# Editing a nanobody against a Flavobacteriaceae outer membrane β-barrel

The target is an outer membrane protein from Flavobacteriaceae with a β-barrel domain, and the sequence shown may be only one domain of it.

Target sequence: MKKIILSALALTAFTFTANAQTPDLKLGAKAGVNFANLNGGESMDMKTGFHVGVLAEIFINEKFSVQPEILYSSQGAEKDGLKANFDYINVPIIGKYYVMDGLNVQFGPQIGFLTKAELKGGGEKMDMKDASQKVDFGVNFGAGYELPMGVFFDARYNLGFTKVEKEGENSSKNGVIQISVGYKF

The binder is a 126-residue nanobody, starting from: QVQLVESGGGLVQAGDSLRLSCAASGRTLSDYFVAWFRQAPGKEREFVAAISKSGGSTYYADSVRGRFTISKDNAKNTVNLRMNSLKSEDTAIYYCAASTMKISMFYGLRAYYDYWGQGTQVTVSS

Predicted complex (target, then binder):
Amino acid sequence: MKKIILSALALTAFTFTANAQTPDLKLGAKAGVNFANLNGGESMDMKTGFHVGVLAEIFINEKFSVQPEILYSSQGAEKDGLKANFDYINVPIIGKYYVMDGLNVQFGPQIGFLTKAELKGGGEKMDMKDASQKVDFGVNFGAGYELPMGVFFDARYNLGFTKVEKEGENSSKNGVIQISVGYKF
Amino acid sequence: QVQLVESGGGLVQAGDSLRLSCAASGRTLSDYFVAWFRQAPGKEREFVAAISKSGGSTYYADSVRGRFTISKDNAKNTVNLRMNSLKSEDTAIYYCAASTMKISMFYGLRAYYDYWGQGTQVTVSS
């Protein structure tokens, strides 16, 4: 027990509190649906995708927490039977403020790492990984609700700042609505 | 509806230059995203180059980047492909294609293009 607590303190050495003690730590997992698009360029239709991952919620005080996450996220957009599939490993760092009981508001930066870039249409596929930015920066806004038994729900918008294509006139950036359900242990 | 006719193909030697032209009738090409594709014997039709509706953006396959130049001539209602430093691997039937869609991300997919010409043969001998 003491070795685990000391290890947890070492892992959280970067958490920044003037009155720090061993922080409350909750581990969890979540999954959900994406309604993804590419914004800022030509008009496209939403692509339905998914996300799944794990999280650690670190309470700074009774109402405020910082929640790093690691998510696999299926994103992109579509138009007229043509699909752009962009999958990422996303690492959001979410600030959460509990406004009443389990109801919270969420805001935080996100870094994403491209794992798949593929264009599809007419029975044809085209790998776009070499033509795509490997790293995606963005920010999340959202709200969540946590039940006393540890089940929770999130609704977020991920606003990407990074142009997904390396070159060209198009300035398309990720924009993803995420609806999640999860559990904290 | 637009009709596309390619011209300028022929037999050339490796290292030579050639200029292909795609002429349109029925509609002005300024309203279309236009591309060149090519098909070598026994292979699938592959993307070569594309130019946006405005002519402000050009796109190239990696195999031709730096050697080929696509351009629009609105006065003649044509799209041209200047091919420099030709290689035997460039031997193919070259097709002009056009799309009214504005989604430039899909420029390399054949399904993006609604209108196709009949093609012009380019043969590069060593």

Numbering runs sequentially along each chain, with no antibody scheme. Every structure and binding effect described here is computed, and none is measured.

The site spans barrel strands and their loops, where the target's hydrophobic L38, M44, L82, F86 and L119 lie among acidic E42, D80, E124, E165 and E169. The binder reaches it mainly through CDR3, with CDR2 at the edge. Each variant is compared with the parent sequence, the best design up to that point.

## R110K

R110K, in CDR3, leaves the modelled interaction about the same. Lysine keeps the backbone hydrogen bond and packing with the target's E124 but loses the salt bridge, while the binder's S52 and S57 gain hydrogen bonds to the target's E169. Either the salt bridge matters little or those gains offset it. R110 stays.

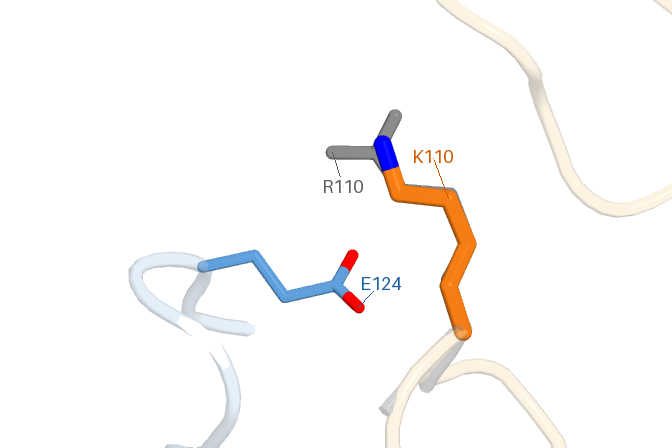
R110K beside the target's E124, with the old side chain gray, the new one orange and target residues blue. These views use one predicted model apiece and draw its polar contacts as dashes; the discussion ignores those that don't recur across predictions.

## S104P

The calculation is indifferent to S104P in CDR3. Proline, having no amide hydrogen, gives up serine's backbone hydrogen bond to the target's E42 and rests against N170 instead. The binder's I103 also loses touch with E42. That hydrogen bond looks dispensable, but the edit is not kept.

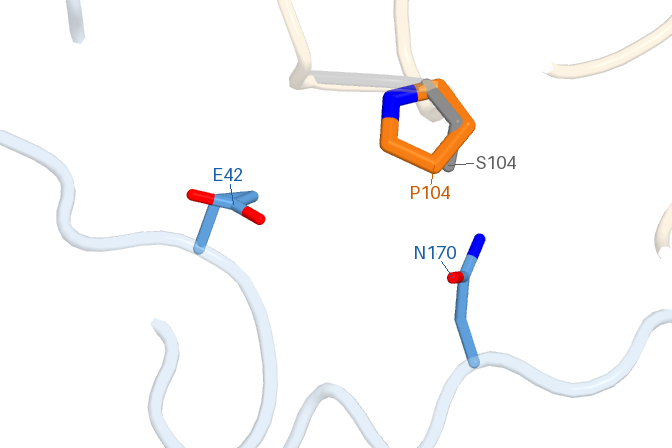
S104P with the target's E42 and N170.

## K53W and M101L

Together, K53W in CDR2 and M101L in CDR3 are expected to help. K53 has no stable target contact, and tryptophan only grazes the target's E42. Leucine trades methionine's contact with the target's D80 for K79, whose long aliphatic stem may be a better hydrophobic partner. Neither edit can be credited alone, and both enter the parent sequence.

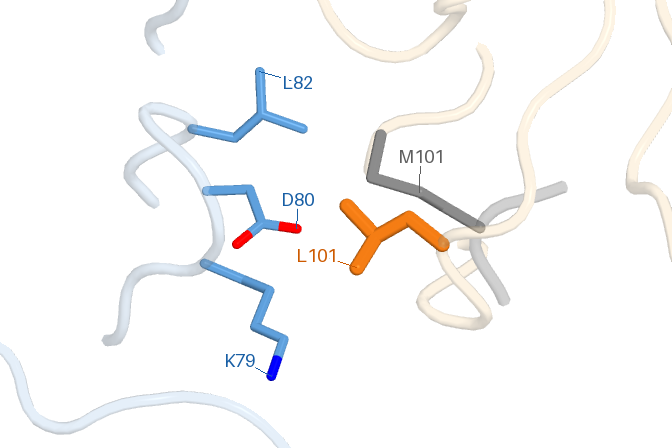
M101L with the target's K79, D80 and L82.

## W53Y and A111Y

Pairing W53Y in CDR2 with A111Y in CDR3 brings no predicted change. Y53 loses the faint contact with the target's E42. Y111 keeps alanine's backbone hydrogen bond to the target's E124 and its contact with G121, and also reaches G81, L82 and G122. Meanwhile the target's L82 gains the binder's I103 but loses Y112, so packing may simply be redistributed. Neither edit is retained.

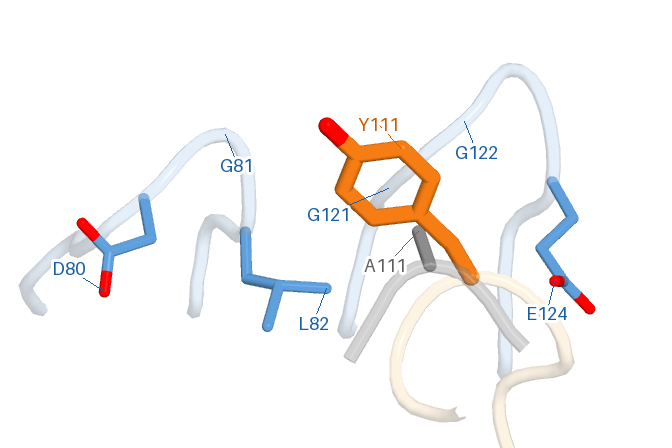
A111Y with the target's D80, G81, L82, G121, G122 and E124.

## L101E and I103V

With L101E and I103V in CDR3, the modelled interaction holds steady. Glutamate still lies against the target's K79 but brings a like charge near D80, and valine keeps isoleucine's contacts with M44 and K79. The binder's A111 loses its links to the target's G121 and E124. Both positions appear to have some latitude, and the parent sequence is unchanged.

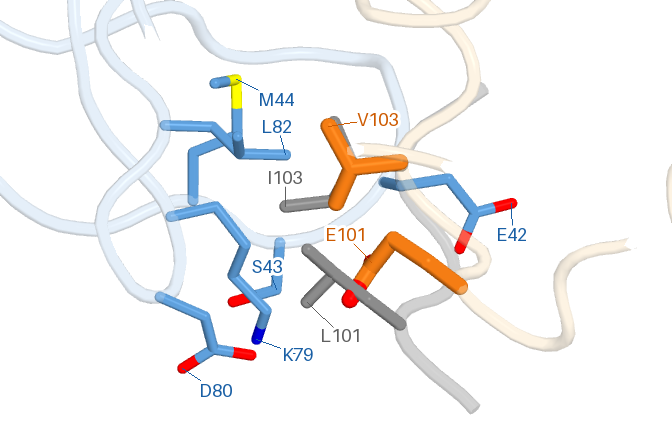
L101E and I103V with the target's E42, S43, M44, K79, D80 and L82.

## G108P

G108P, in CDR3, is favored by the calculation. Glycine only brushes the target's M126, whereas the proline ring sits against L119, M126 and M128. Covering this hydrophobic patch probably explains the gain, and proline may also stiffen the loop. The binder's A111 loses its backbone hydrogen bond to the target's E124, evidently an affordable loss. P108 is carried forward.

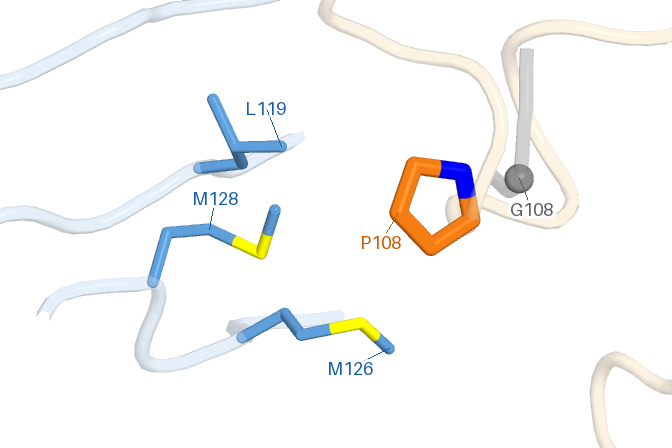
G108P with the target's L119, M126 and M128.

## S57A and L109Q

The variant with S57A in CDR2 and L109Q in CDR3 is expected to be a much weaker binder. Alanine loses serine's contact with the target's E169. Glutamine leaves leucine's place against the target's L119, K120 and E124 and turns up beside A131 and E167.

The pose shifts more widely: the binder's P108 loses the target's L119 and M128, and R110 loses its backbone bond to E124. A polar group replacing a hydrophobic anchor is a plausible cause, though this variant cannot separate the edits. Both are dropped.

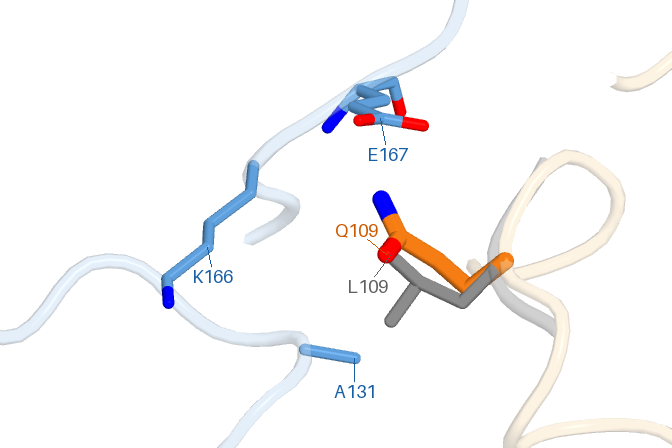
L109Q with the target's A131, K166 and E167, the old binder laid onto the new pose.

## I103K

I103K, in CDR3, is expected to hurt. Lysine keeps isoleucine's contacts with the target's E42 and M44 but loses K79, and the binder's M105 comes away from the target's L119. Valine was tolerated here in a paired edit, so the likely problem is a positive charge near K79 in a spot suited to aliphatic packing. I103 remains.

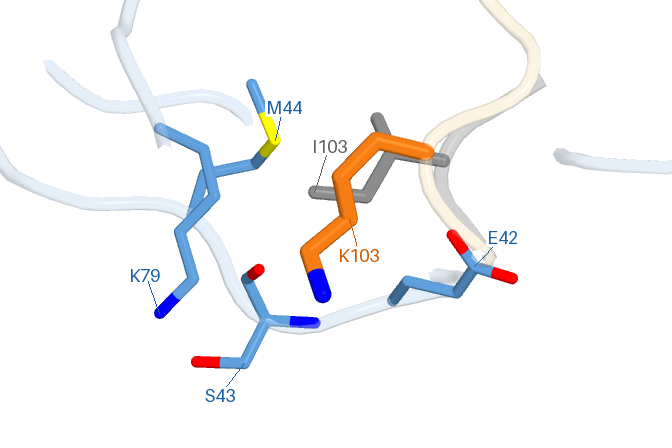
I103K with the target's E42, S43, M44 and K79.

## G56K

G56K, in CDR2, is expected neither to help nor to hurt. Glycine is marginally in touch with the target's E169, and lysine finds no lasting partner. A nearby acid does not guarantee a salt bridge, and the edit is set aside.

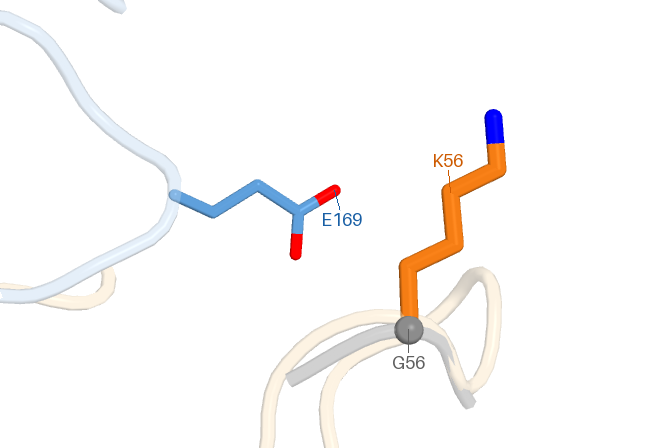
G56K with the target's E169.

## S52D and R110K

Combining S52D in CDR2 with R110K in CDR3 makes little difference to the modelled interaction. Serine scarcely reaches the target's E169, and aspartate places a like charge near it. Lysine keeps only the backbone hydrogen bond to the target's E124, losing the packing and salt bridge. New contacts, from the binder's L101 to the target's D80 and from S104 to E42, may compensate. Neither edit is adopted.

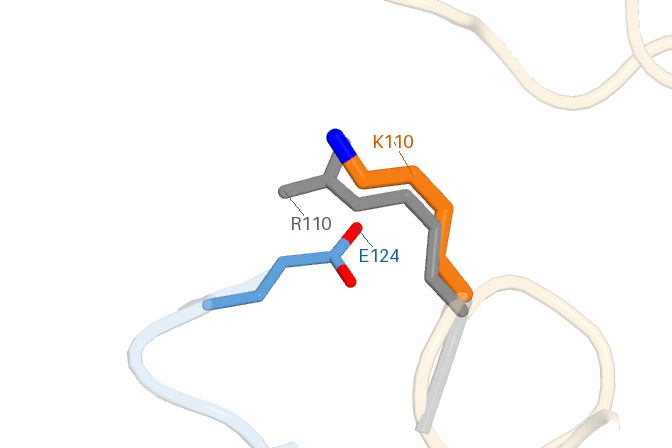
R110K with the target's E124.

## S104R

For S104R in CDR3, predicted binding is essentially unchanged. In the parent sequence, serine hydrogen-bonds to the target's N170. Arginine lies along the target's E42 and N170, makes a backbone hydrogen bond to E42, and forms salt bridges with E42 and E169. The binder's I103 also gains the target's S43.

The contacts look richer than the outcome, perhaps because exposed ion pairs barely repay the cost of shedding water and ordering a long side chain. S104 stays.

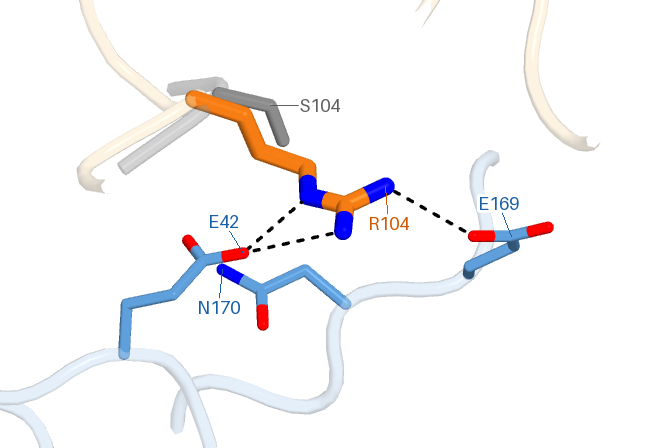
S104R with the target's E42, E169 and N170.

## P108H and R110K

The modelled interaction gets weaker with P108H and R110K in CDR3. Histidine retains only the target's M126, losing L119 and M128, and new contacts from the binder's I103 and S104 to the target's S43 and E42 do not make up for it. Lysine preserves all of arginine's interactions with E124 and was neutral alone in the starting design, so the loss of proline is the likelier cause. Both edits are discarded.

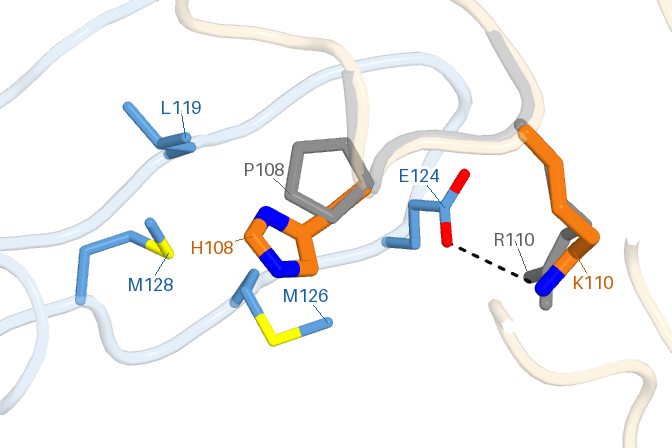
P108H and R110K with the target's L119, E124, M126 and M128.

## F106Y

The calculation disfavors F106Y in CDR3. Tyrosine keeps phenylalanine's contacts with the target's M44, L82, K83, A84 and L119, and adds a hydrogen bond to the L82 backbone. The contacts alone do not explain the loss. Possibly, burying a hydroxyl in this largely hydrophobic pocket costs more than the bond returns. F106 is retained.

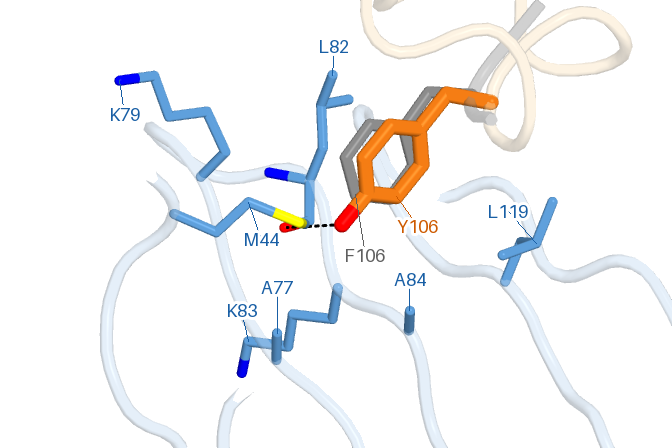
F106Y with the target's M44, A77, K79, L82, K83, A84 and L119.

## L109Y

L109Y, in CDR3, is expected to hurt badly. Leucine fits against the target's L119, K120 and E124, but with tyrosine the binder has no reliable placement, so new contacts cannot be read. This lone edit shows how sensitive the position is, perhaps because a large, flat ring does not fit. The parent sequence keeps L109.

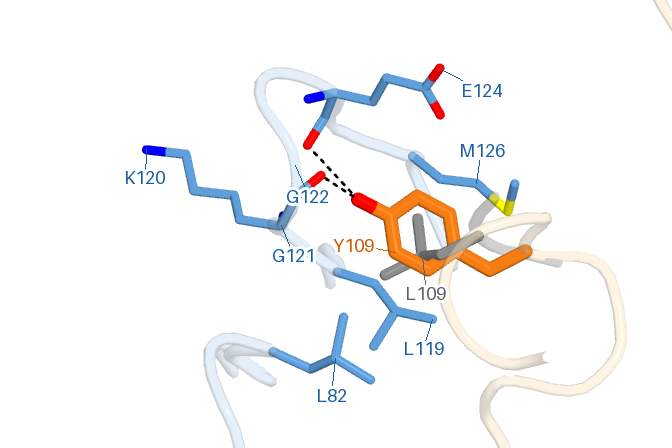
L109Y with the target's L82, L119, K120, G121, G122, E124 and M126.

## L101I and L109G

With L101I and L109G in CDR3, the modelled interaction becomes far weaker. The complex is too uncertain to say what replaces L101's contact with the target's K79, or L109's with L119, K120 and E124. Removing the side chain at 109 is the likelier cause, since every variant altering it fares badly while 101 accommodates several residues. The edits are not isolated, however, and neither is kept.

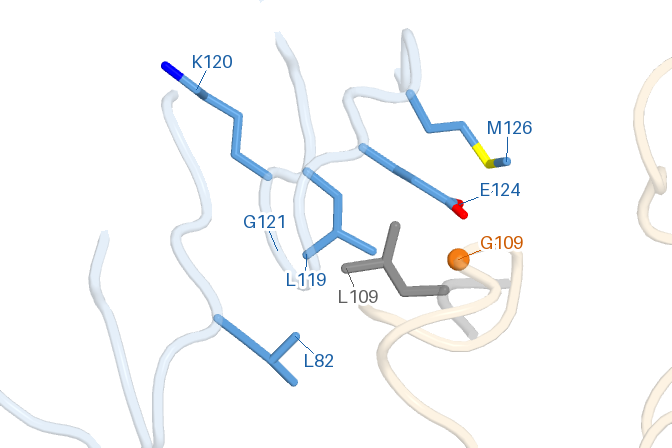
L109G with the target's L82, L119, K120, G121, E124 and M126.

## What this target wants from a binder

The best design carries K53W, M101L and G108P. It is expected to be a much stronger binder than the start, with moderate confidence in its predicted interface.

Final sequence: QVQLVESGGGLVQAGDSLRLSCAASGRTLSDYFVAWFRQAPGKEREFVAAISWSGGSTYYADSVRGRFTISKDNAKNTVNLRMNSLKSEDTAIYYCAASTLKISMFYPLRAYYDYWGQGTQVTVSS

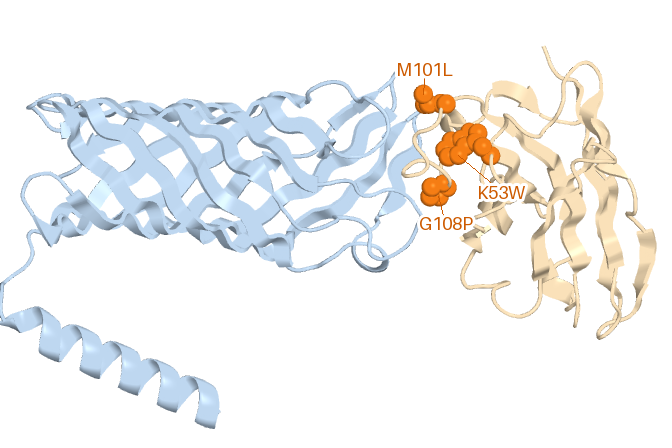
The final complex, with the target pale blue, the binder pale orange and the side chains that differ from the start as orange spheres.

The predictions favor a closely fitted hydrophobic CDR3 gathered around the target's L119. On the binder, that means leucine at 109, proline at 108 against the target's L119, M126 and M128, and phenylalanine at 106 in the pocket lined by M44, L82 and A84. An aliphatic side chain suits 103. M105 contacts the target's L38, F86, L119 and E165 but is never varied, and W53 and L101 are supported only as a pair.

The polar rim is more forgiving. Binder position 110 accepts arginine or lysine, both keeping the backbone bond to the target's E124, and 104 accepts serine, proline or arginine. Adding positive charge near the target's acidic loops, at 56 or 104, brings no predicted gain.

The calculation argues against lysine at 103, a hydroxyl on the ring at 106 and tyrosine at 109. Paired edits also warn against histidine at 108 and glutamine or glycine at 109. Here the predictions reward hydrophobic fit more than extra hydrogen bonds or salt bridges.